# A nanobody against a DUF2190 family protein

The target is a DUF2190 family protein from Gemmata.

Target sequence: MPFEARFLHGAPVMVDHTPGSAIAAGTVVITNDTPRVAHLDIPASTLGALASGGGVYEMVGDGAIAADKKVYWDDVNNKVTLTASTNKIFGVTVTACAANNGLCQVRHDPGA

Starting nanobody, numbered sequentially rather than by an antibody scheme: EVQLVESGGGLVQPGGSLTLSCAASGFPFSLKNMAWYRQAPGKKRELVAGIDAFGETDYMDSVKGRFTISRDNAKNSVYLQMNSLRAEDTAVYYCARITNFFGDFDDYTHWGQGTLVTVSS

Predicted complex (target, then binder):
């Protein structure tokens, strides 16, 4: 299955969310300026839950990023990036991201 | 790089049909809600039809029963089948990746260059 954030392990803190539009599992969703992750499909107008920190996710990196770097969610290009700009903090890299937009592991920590 | 490329526009007579296509690349297409918008000269861009990640659709009132939106996740493509075309359907049609389903333009994140549909005698 395709994903923006694929849950690997950890103990995510889940928060309630009722979306106006459908959210597919594995999607990163910005709610209240916070990148959260849908672990399950949430149909429109249906109460679901979003992960709000505490997990490690497989994600696409924006070029080369070393491990243990603060990264932001680029919601336009669907990857984590070192570029703050208008992007919101997703967390901290656990493994390095290769220069070729490869997969890496990121600890979800919006408070980082 | 996120890309949406529209095609299939052209000149058609009233009552005719066209199929618009949108090829998507550079993002996880099957996770995203998609839409077609249109903009006629001197008018605001308006939502024509939307399709969510689960295949659920909705349409603006004036095109219901005439237009059909569909998606093919294997081909990363969205389609708009337009039947019983009218002069008022003349516009540039845009494929868009959207955050909110139906009615909120401010939440879309990307769209293509558009394809012109002209309905005239």
């Amino acid at each position: 299955m395709p994903f923006e954030a694929r849950f690997l392990h950890g103990a995510p803190v889940m928060v309630d969310h009722t979306p106006g539009s459908a959210i597919a599992a594995g999607t990163v969703v910005i709610t209240n300026d916070t990148p959260r992750v849908a672990h399950l499909d949430i149909p429109a107008s249906t109460l679901g839950a979003l992960a709000s920190g505490g997990g490690v996710y497989e994600m696409v990196g924006d070029g080369a990023i070393a491990a243990d770097k603060k990264v932001y969610w680029d919601d336009v290009n669907n990857k984590v990036t070192l570029t703050a700009s208008t992007n919101k903090i997703f967390g901290v890299t656990v493994t390095a991201c290769a220069a070729n937009n490869g997969l890496c592991q990121v600890r979800h920590d919006p408070g980082a | 790089e996120v890309q949406l490329v529209e095609s299939g526009g052209g000149l058609v007579q009233p009552g005719g049909s066209l199929t618009l296509s949108c090829a998507a690349s550079g993002f996880p297409f099957s996770l995203k809600n998609m839409a077609w918008y249109r903009q006629a000269p001197g008018k605001k861009r308006e939502l024509v039809a939307g399709i969510d990640a689960f295949g659920e659709t909705d349409y603006m009132d004036s095109v219901k029963g005439r237009f059909t939106i569909s998606r093919d996740n294997a081909k990363n493509s969205v389609y708009l089948q337009m039947n019983s075309l009218r002069a008022e359907d003349t516009a540039v049609y845009y494929c868009a990746r959207i955050t909110n389903f139906f009615g909120d333009f401010d939440d879309y994140t990307h769209w293509g260059q558009g394809t012109l549909v002209t309905v005239s005698s």

All structures and binding outcomes here are computed, not measured.

## The acidic patch and its surroundings

Q: Would dropping the p.Lys32Arg, p.Phe102Tyr mutant mean missing a better binder?

A: Yes, it is predicted to bind better and becomes the parent. In CDR1, binder Lys32 forms a salt bridge with target Glu4. Arginine keeps it and adds target Asp75, plausibly because its broad guanidinium group can span neighbouring carboxylates. In CDR3, binder Phe102 has no steady contact, whereas tyrosine grazes target Gly20. Binder Tyr108 also gains packing against target Ile30 and Asp75, while binder Phe54 leaves target Ile42. Neither mutation can be credited alone.

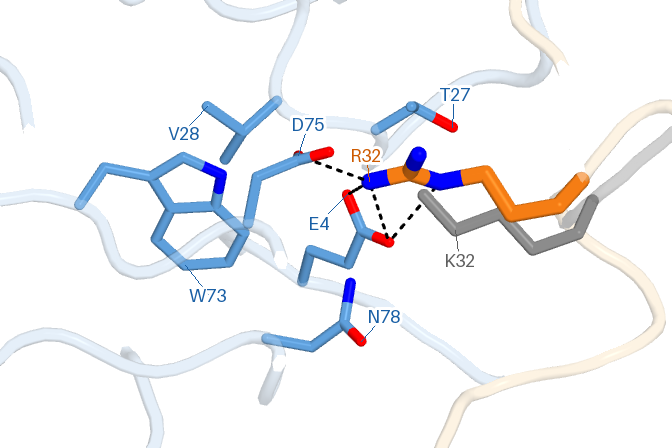
p.Lys32Arg, with the old side chain gray, the new one orange, and target residues including Glu4 and Asp75 blue. Each close-up shows one of several predicted models, with close polar atoms joined by dashes; the text follows the consensus of the predictions, so the two can differ.

Q: Is p.Arg32Asn with p.Tyr108Phe deleterious to binding?

A: Yes, predicted binding falls sharply, and no reliable pose emerges. Short, neutral asparagine cannot reproduce the salt bridges to target Glu4 and Asp75, and binder residue 108 loses its hydroxyl, although its ring remains.

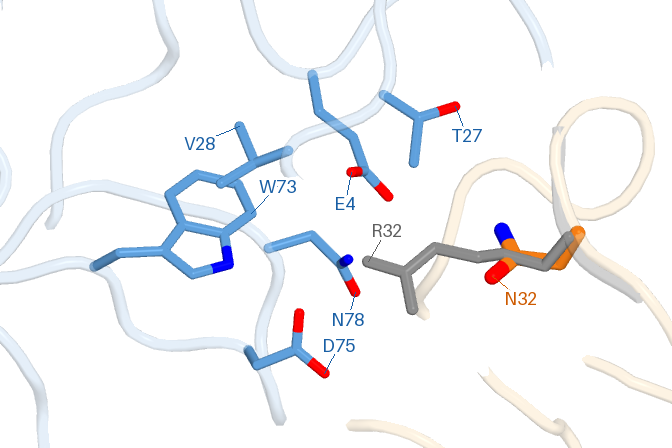
p.Arg32Asn on the parent's pose, near target Glu4 and Asp75.

Q: Is the p.Thr99Asp, p.Tyr102Glu mutant worse at binding than the parent?

A: Yes, far worse in the prediction, with no dependable placement. The original CDR3 residues only brush target Ser21 and Gly20, so lost contacts explain little. Adding negative charge near an acidic surface may contribute.

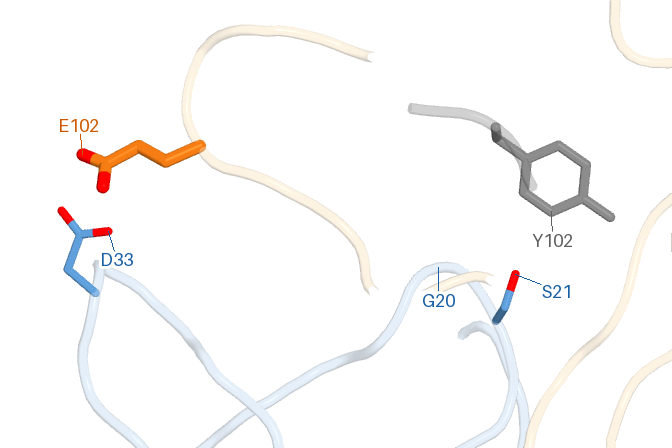
p.Tyr102Glu on the parent's pose, near target Gly20, Ser21 and Asp33.

Q: Does p.Leu31Phe with p.Arg32Lys make the nanobody bind better?

A: No, modelled binding is far worse and the pose uncertain. Binder Leu31 nestles among target Pro2, Phe3, Glu4 and Ala24, where a rigid ring may not fit. Lysine keeps the charge but does not bridge to target Asp75 in the starting design.

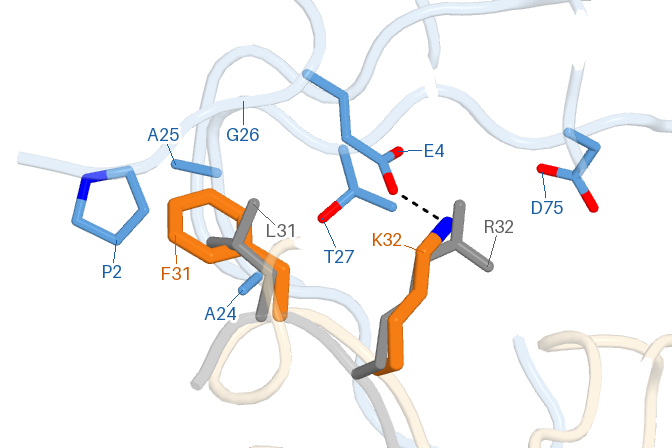
p.Leu31Phe and p.Arg32Lys near target Pro2, Glu4, Ala24 and Asp75.

Q: How does binding shift, if at all, with p.Arg97Tyr and p.Asn100Ser?

A: It is predicted to shift steeply downward, leaving no trustworthy pose. In CDR3, binder Arg97 pairs with target Asp75 and hydrogen-bonds to its backbone and to target Asn78, a network neutral tyrosine probably cannot sustain. Shortening binder Asn100 may also cost its hydrogen bond to target Ser21.

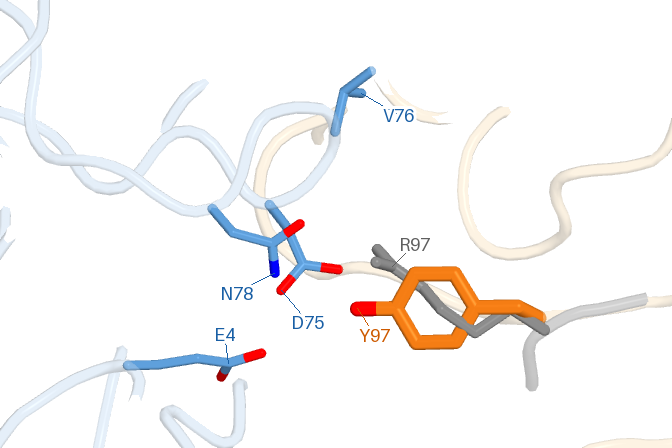
p.Arg97Tyr on the parent's pose, near target Asp75, Val76 and Asn78.

## Around the target's Gly20–Ala24 loop

Q: Would discarding the p.Arg32Tyr, p.Phe54Arg mutant mean missing a better binder?

A: No, its computed binding is far poorer and its placement unresolved. Binder residue 32 loses its charge. In CDR2, binder Phe54 rests against target Ala22, Ala24 and Asp41; arginine might suit the aspartate but probably covers the alanines less well.

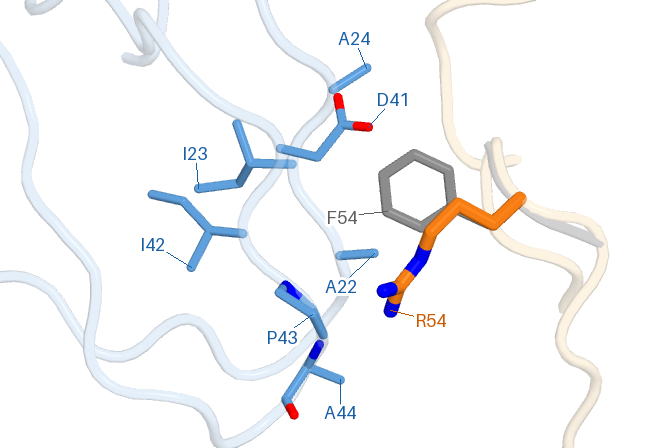
p.Phe54Arg on the parent's pose, near target Ala22, Ala24 and Asp41.

Q: Is p.Asn33Tyr with p.Phe101Leu deleterious to binding?

A: Yes, severely so in the model, which settles on no clear pose. Binder Asn33 hydrogen-bonds to the backbone of target Ala22, at a spacing tyrosine probably cannot match. Binder Phe101 bonds to target Ser21 through its own backbone, so leucine's effect is unclear.

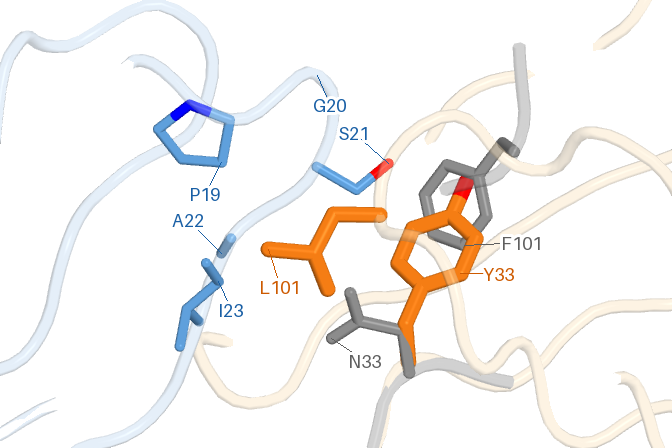
p.Asn33Tyr and p.Phe101Leu on the parent's pose, near target Ser21 and Ala22.

Q: Does the p.Ala53Leu, p.Tyr102Ile mutant bind worse than the parent?

A: Yes, it is expected to bind far worse, and its orientation is uncertain. Binder Ala53 and Tyr102 merely skim target Ala24 and Gly20, respectively, so their contacts do not explain the loss.

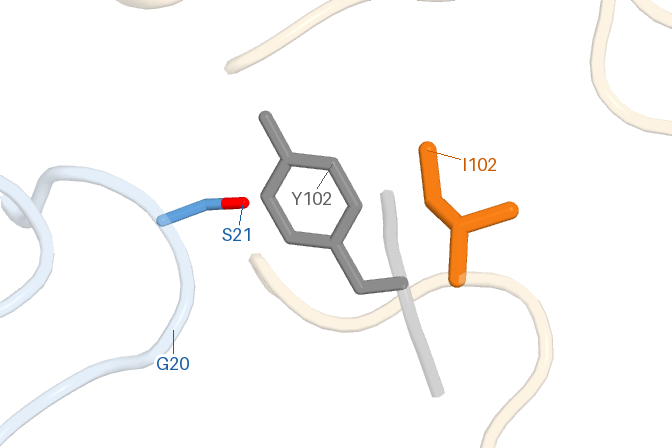
p.Tyr102Ile on the parent's pose, near target Gly20 and Ser21.

Q: Does p.Phe54Tyr with p.Tyr108His improve binding?

A: No, predicted binding drops greatly, without a convincing pose. Both positions stay aromatic but become more polar, which may suit neither the target alanines beside binder residue 54 nor target Ile30 beside binder residue 108.

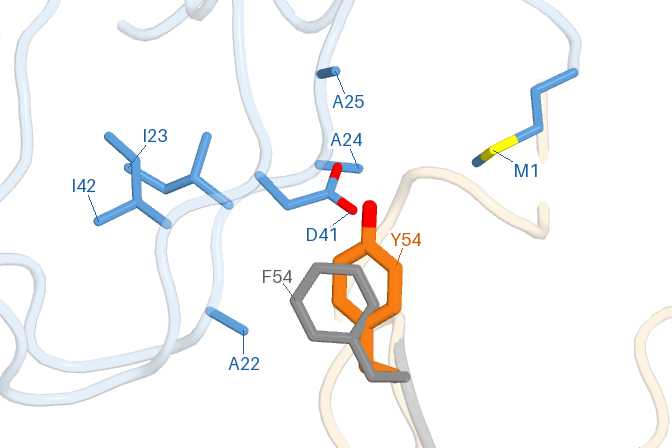
p.Phe54Tyr near target Ala22, Ala24 and Asp41.

Q: Can you tell how binding shifts with p.Leu31Asp and p.Phe54Met?

A: It shifts far downward in the computation, and the complex is poorly defined. Aspartate would put negative charge beside target Glu4 where leucine packs, while methionine replaces a flat ring with a flexible chain.

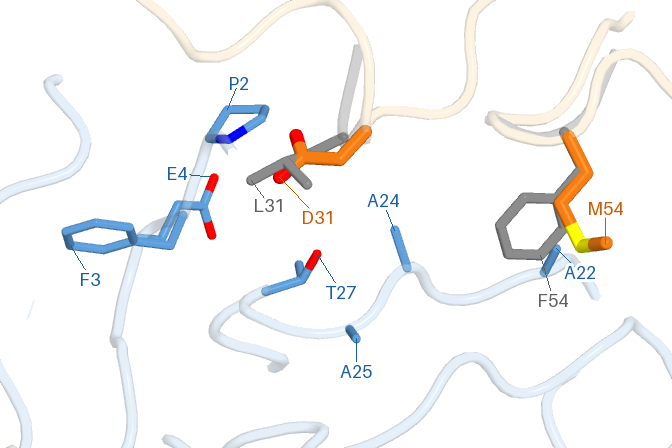
p.Leu31Asp and p.Phe54Met on the parent's pose, near target Glu4, Ala22 and Ala24.

Q: Would leaving out the p.Leu31Tyr, p.Tyr102Leu mutant cost us a better binder?

A: No, modelled binding declines steeply, with no reliable arrangement. Tyrosine may be too bulky for binder Leu31's place against target Pro2 and Phe3. Binder residue 102 has only a glancing contact to lose.

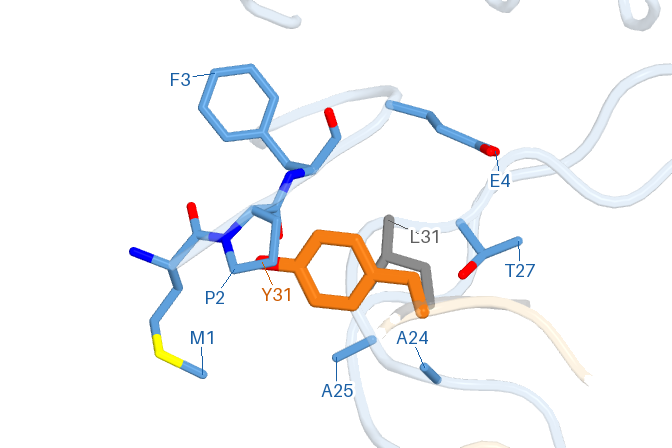
p.Leu31Tyr on the parent's pose, near target Pro2, Phe3 and Glu4.

Q: Is p.Asp52Asn with p.Phe54Trp deleterious to binding?

A: Yes, the predicted loss is large and the pose doubtful. Both original CDR2 residues lie against target Ala22. The larger indole may crowd that surface, though removing the aspartate's charge could also matter.

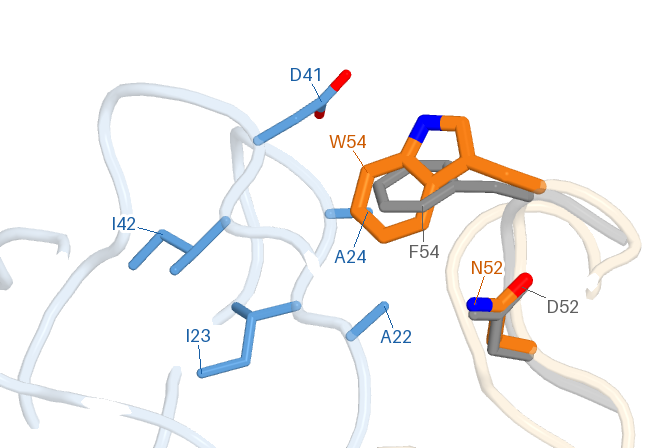
p.Asp52Asn and p.Phe54Trp on the parent's pose, near target Ala22 and Asp41.

Q: Is the p.Leu31Met, p.Tyr102Leu mutant a weaker binder than the parent?

A: Yes, it is predicted to be weaker, though it keeps a pose. Methionine retains target Pro2 and Phe3 but trades target Glu4 and Ala24 for Gly26 and Thr27. Binder Leu102 grazes target Gly20 and Asn32. Since the p.Leu31Tyr mutant also carries p.Tyr102Leu, methionine appears better tolerated than tyrosine at position 31.

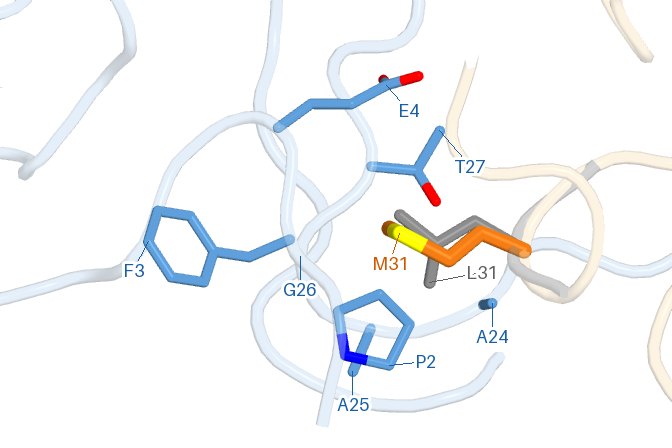
p.Leu31Met near target Pro2, Phe3, Gly26 and Thr27.

Q: Does p.Phe54Ser with p.Phe101Tyr strengthen binding?

A: No, computed binding is much weaker, with no secure placement. Serine is probably too small and polar to replace the ring against target Ala22 and Ala24. The new hydroxyl on binder residue 101 cannot be judged separately.

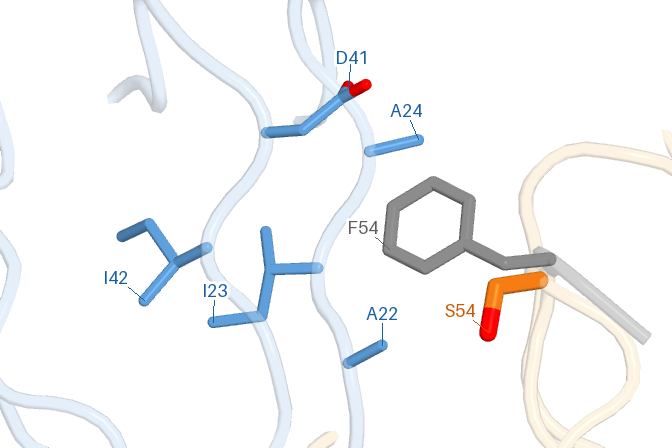
p.Phe54Ser near target Ala22, Ala24 and Asp41.

Q: How does binding move, if at all, with p.Ala53Ser and p.Asn100Asp?

A: It is predicted to move strongly upward, and this mutant becomes the parent. Like the asparagine, binder Asp100 lies against target Gly20 and hydrogen-bonds to target Ser21, but it now packs against that serine too. Binder Ser53 brushes target Ala22 as well as Ala24. Elsewhere, binder Arg32 gains a hydrogen bond to the backbone of target Val28, and binder Phe54 exchanges target Ala24 for Ile42. Such modest local changes suggest that the interface reseats slightly, but neither mutation is isolated as the cause.

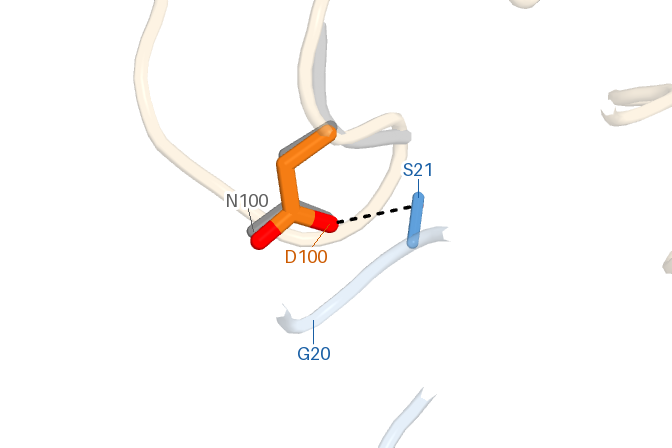
p.Asn100Asp near target Gly20 and Ser21.

## CDR1 and CDR3 beside target Glu4 and Asp75

Q: Would setting aside the p.Arg32Ala, p.Arg97Asn mutant mean missing a better binder?

A: No, expected binding falls far below the new parent's, and no clear pose remains. Neutral replacements cannot form the arginines' salt bridges to the target's Glu4 and Asp75 patch, a likely reason for the loss.

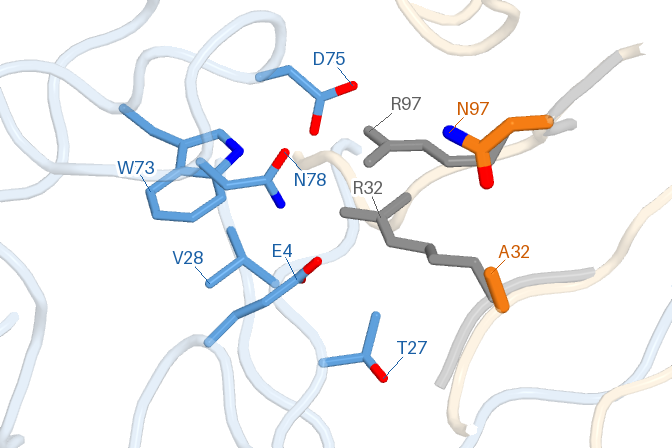
p.Arg32Ala and p.Arg97Asn on the parent's pose, near target Glu4, Asp75 and Asn78.

Q: Is p.Pro28Thr with p.Thr99Pro deleterious to binding?

A: Yes, heavily so in the prediction, with the placement in doubt. Binder Pro28 leans on target Glu4, while binder Thr99 only skims target Ser21. Because proline restricts the backbone, removing or adding it may reshape either loop.

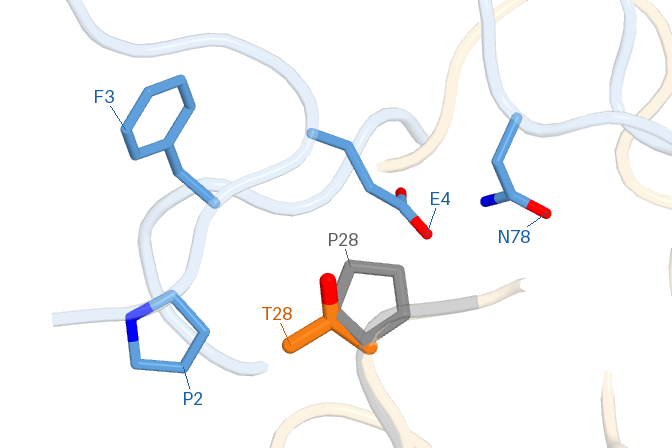
p.Pro28Thr on the parent's pose, near target Glu4 and Asn78.

Q: Is the p.Arg32His, p.Thr99His mutant worse at binding than the parent?

A: Yes, modelled binding is worse. Binder His32 hydrogen-bonds to target Glu4 but loses arginine's salt bridges and its contacts with target Thr27 and Val28. Binder residue 99 goes from grazing target Ser21 to hydrogen-bonding with target Asp75, which apparently does not compensate.

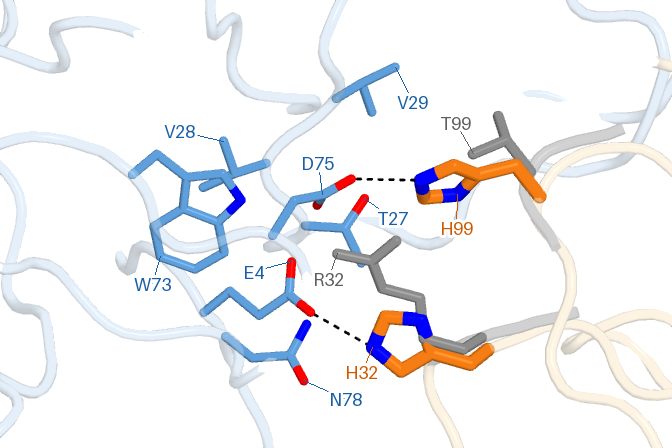
p.Arg32His and p.Thr99His near target Glu4, Val28 and Asp75.

Q: Does p.Thr99Ala with p.Tyr108Phe make binding better?

A: No, predicted binding is far worse, with no dependable pose. Binder Thr99 hardly meets the target, and phenylalanine could in principle still cover target Ile30 and Asp75, so the contacts leave this unexplained. Both mutants carrying p.Tyr108Phe fare badly, suggesting that the hydroxyl matters, but neither isolates it.

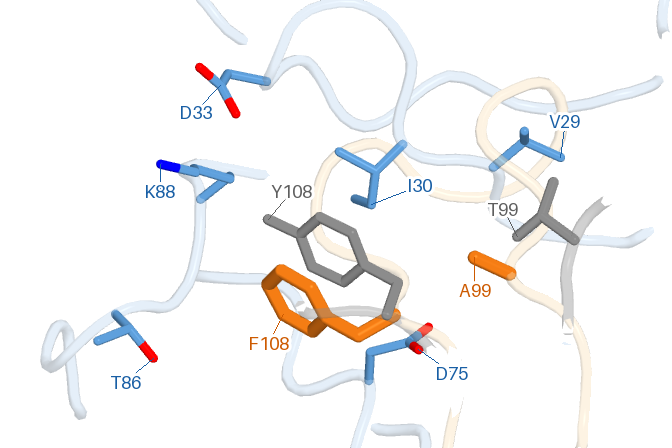
p.Thr99Ala and p.Tyr108Phe on the parent's pose, near target Ile30, Asp33 and Asp75.

## The whole interface

The best design carries p.Lys32Arg, p.Ala53Ser, p.Asn100Asp and p.Phe102Tyr. Its interface is confidently modelled, and its predicted binding is far better than the starting nanobody's.

Final sequence: EVQLVESGGGLVQPGGSLTLSCAASGFPFSLRNMAWYRQAPGKKRELVAGIDSFGETDYMDSVKGRFTISRDNAKNSVYLQMNSLRAEDTAVYYCARITDFYGDFDDYTHWGQGTLVTVSS

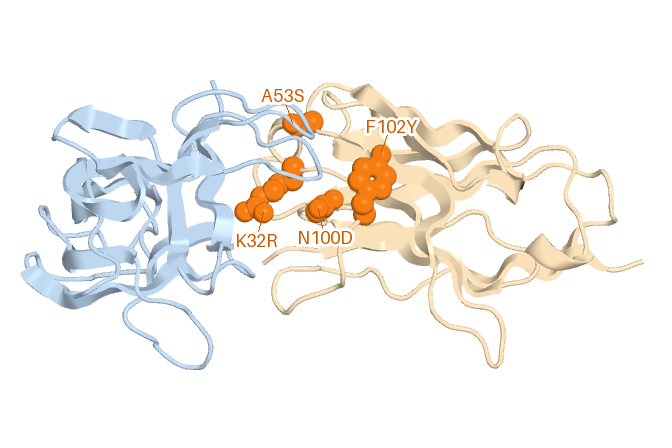
The final complex, with the target pale blue, the binder pale orange and side chains that differ from the start as orange spheres.

The predictions favor arginines at binder positions 32 and 97, facing the acidic patch of target Glu4 and Asp75. Around them, they favor closely fitted packing: binder Pro28 and aliphatic Leu31 against the target's N-terminal segment, binder Phe54 against target Ala22 and Asp41 to Pro43, and binder Tyr108 against target Ile30. Binder Glu1, Val2 and His110 add contacts along target Asp75 to Asn77, though none is varied.

Along the target's Gly20–Ala24 loop, the predictions favor small polar side chains, as in binder Asn33, Asp52, Ser53 and Asp100. They disfavor mutants that neutralize the arginines, put a ring or an acid at position 31, or replace binder Phe54 or Tyr108, even with close relatives. Because every mutant changes two residues, these preferences for individual positions remain inferences.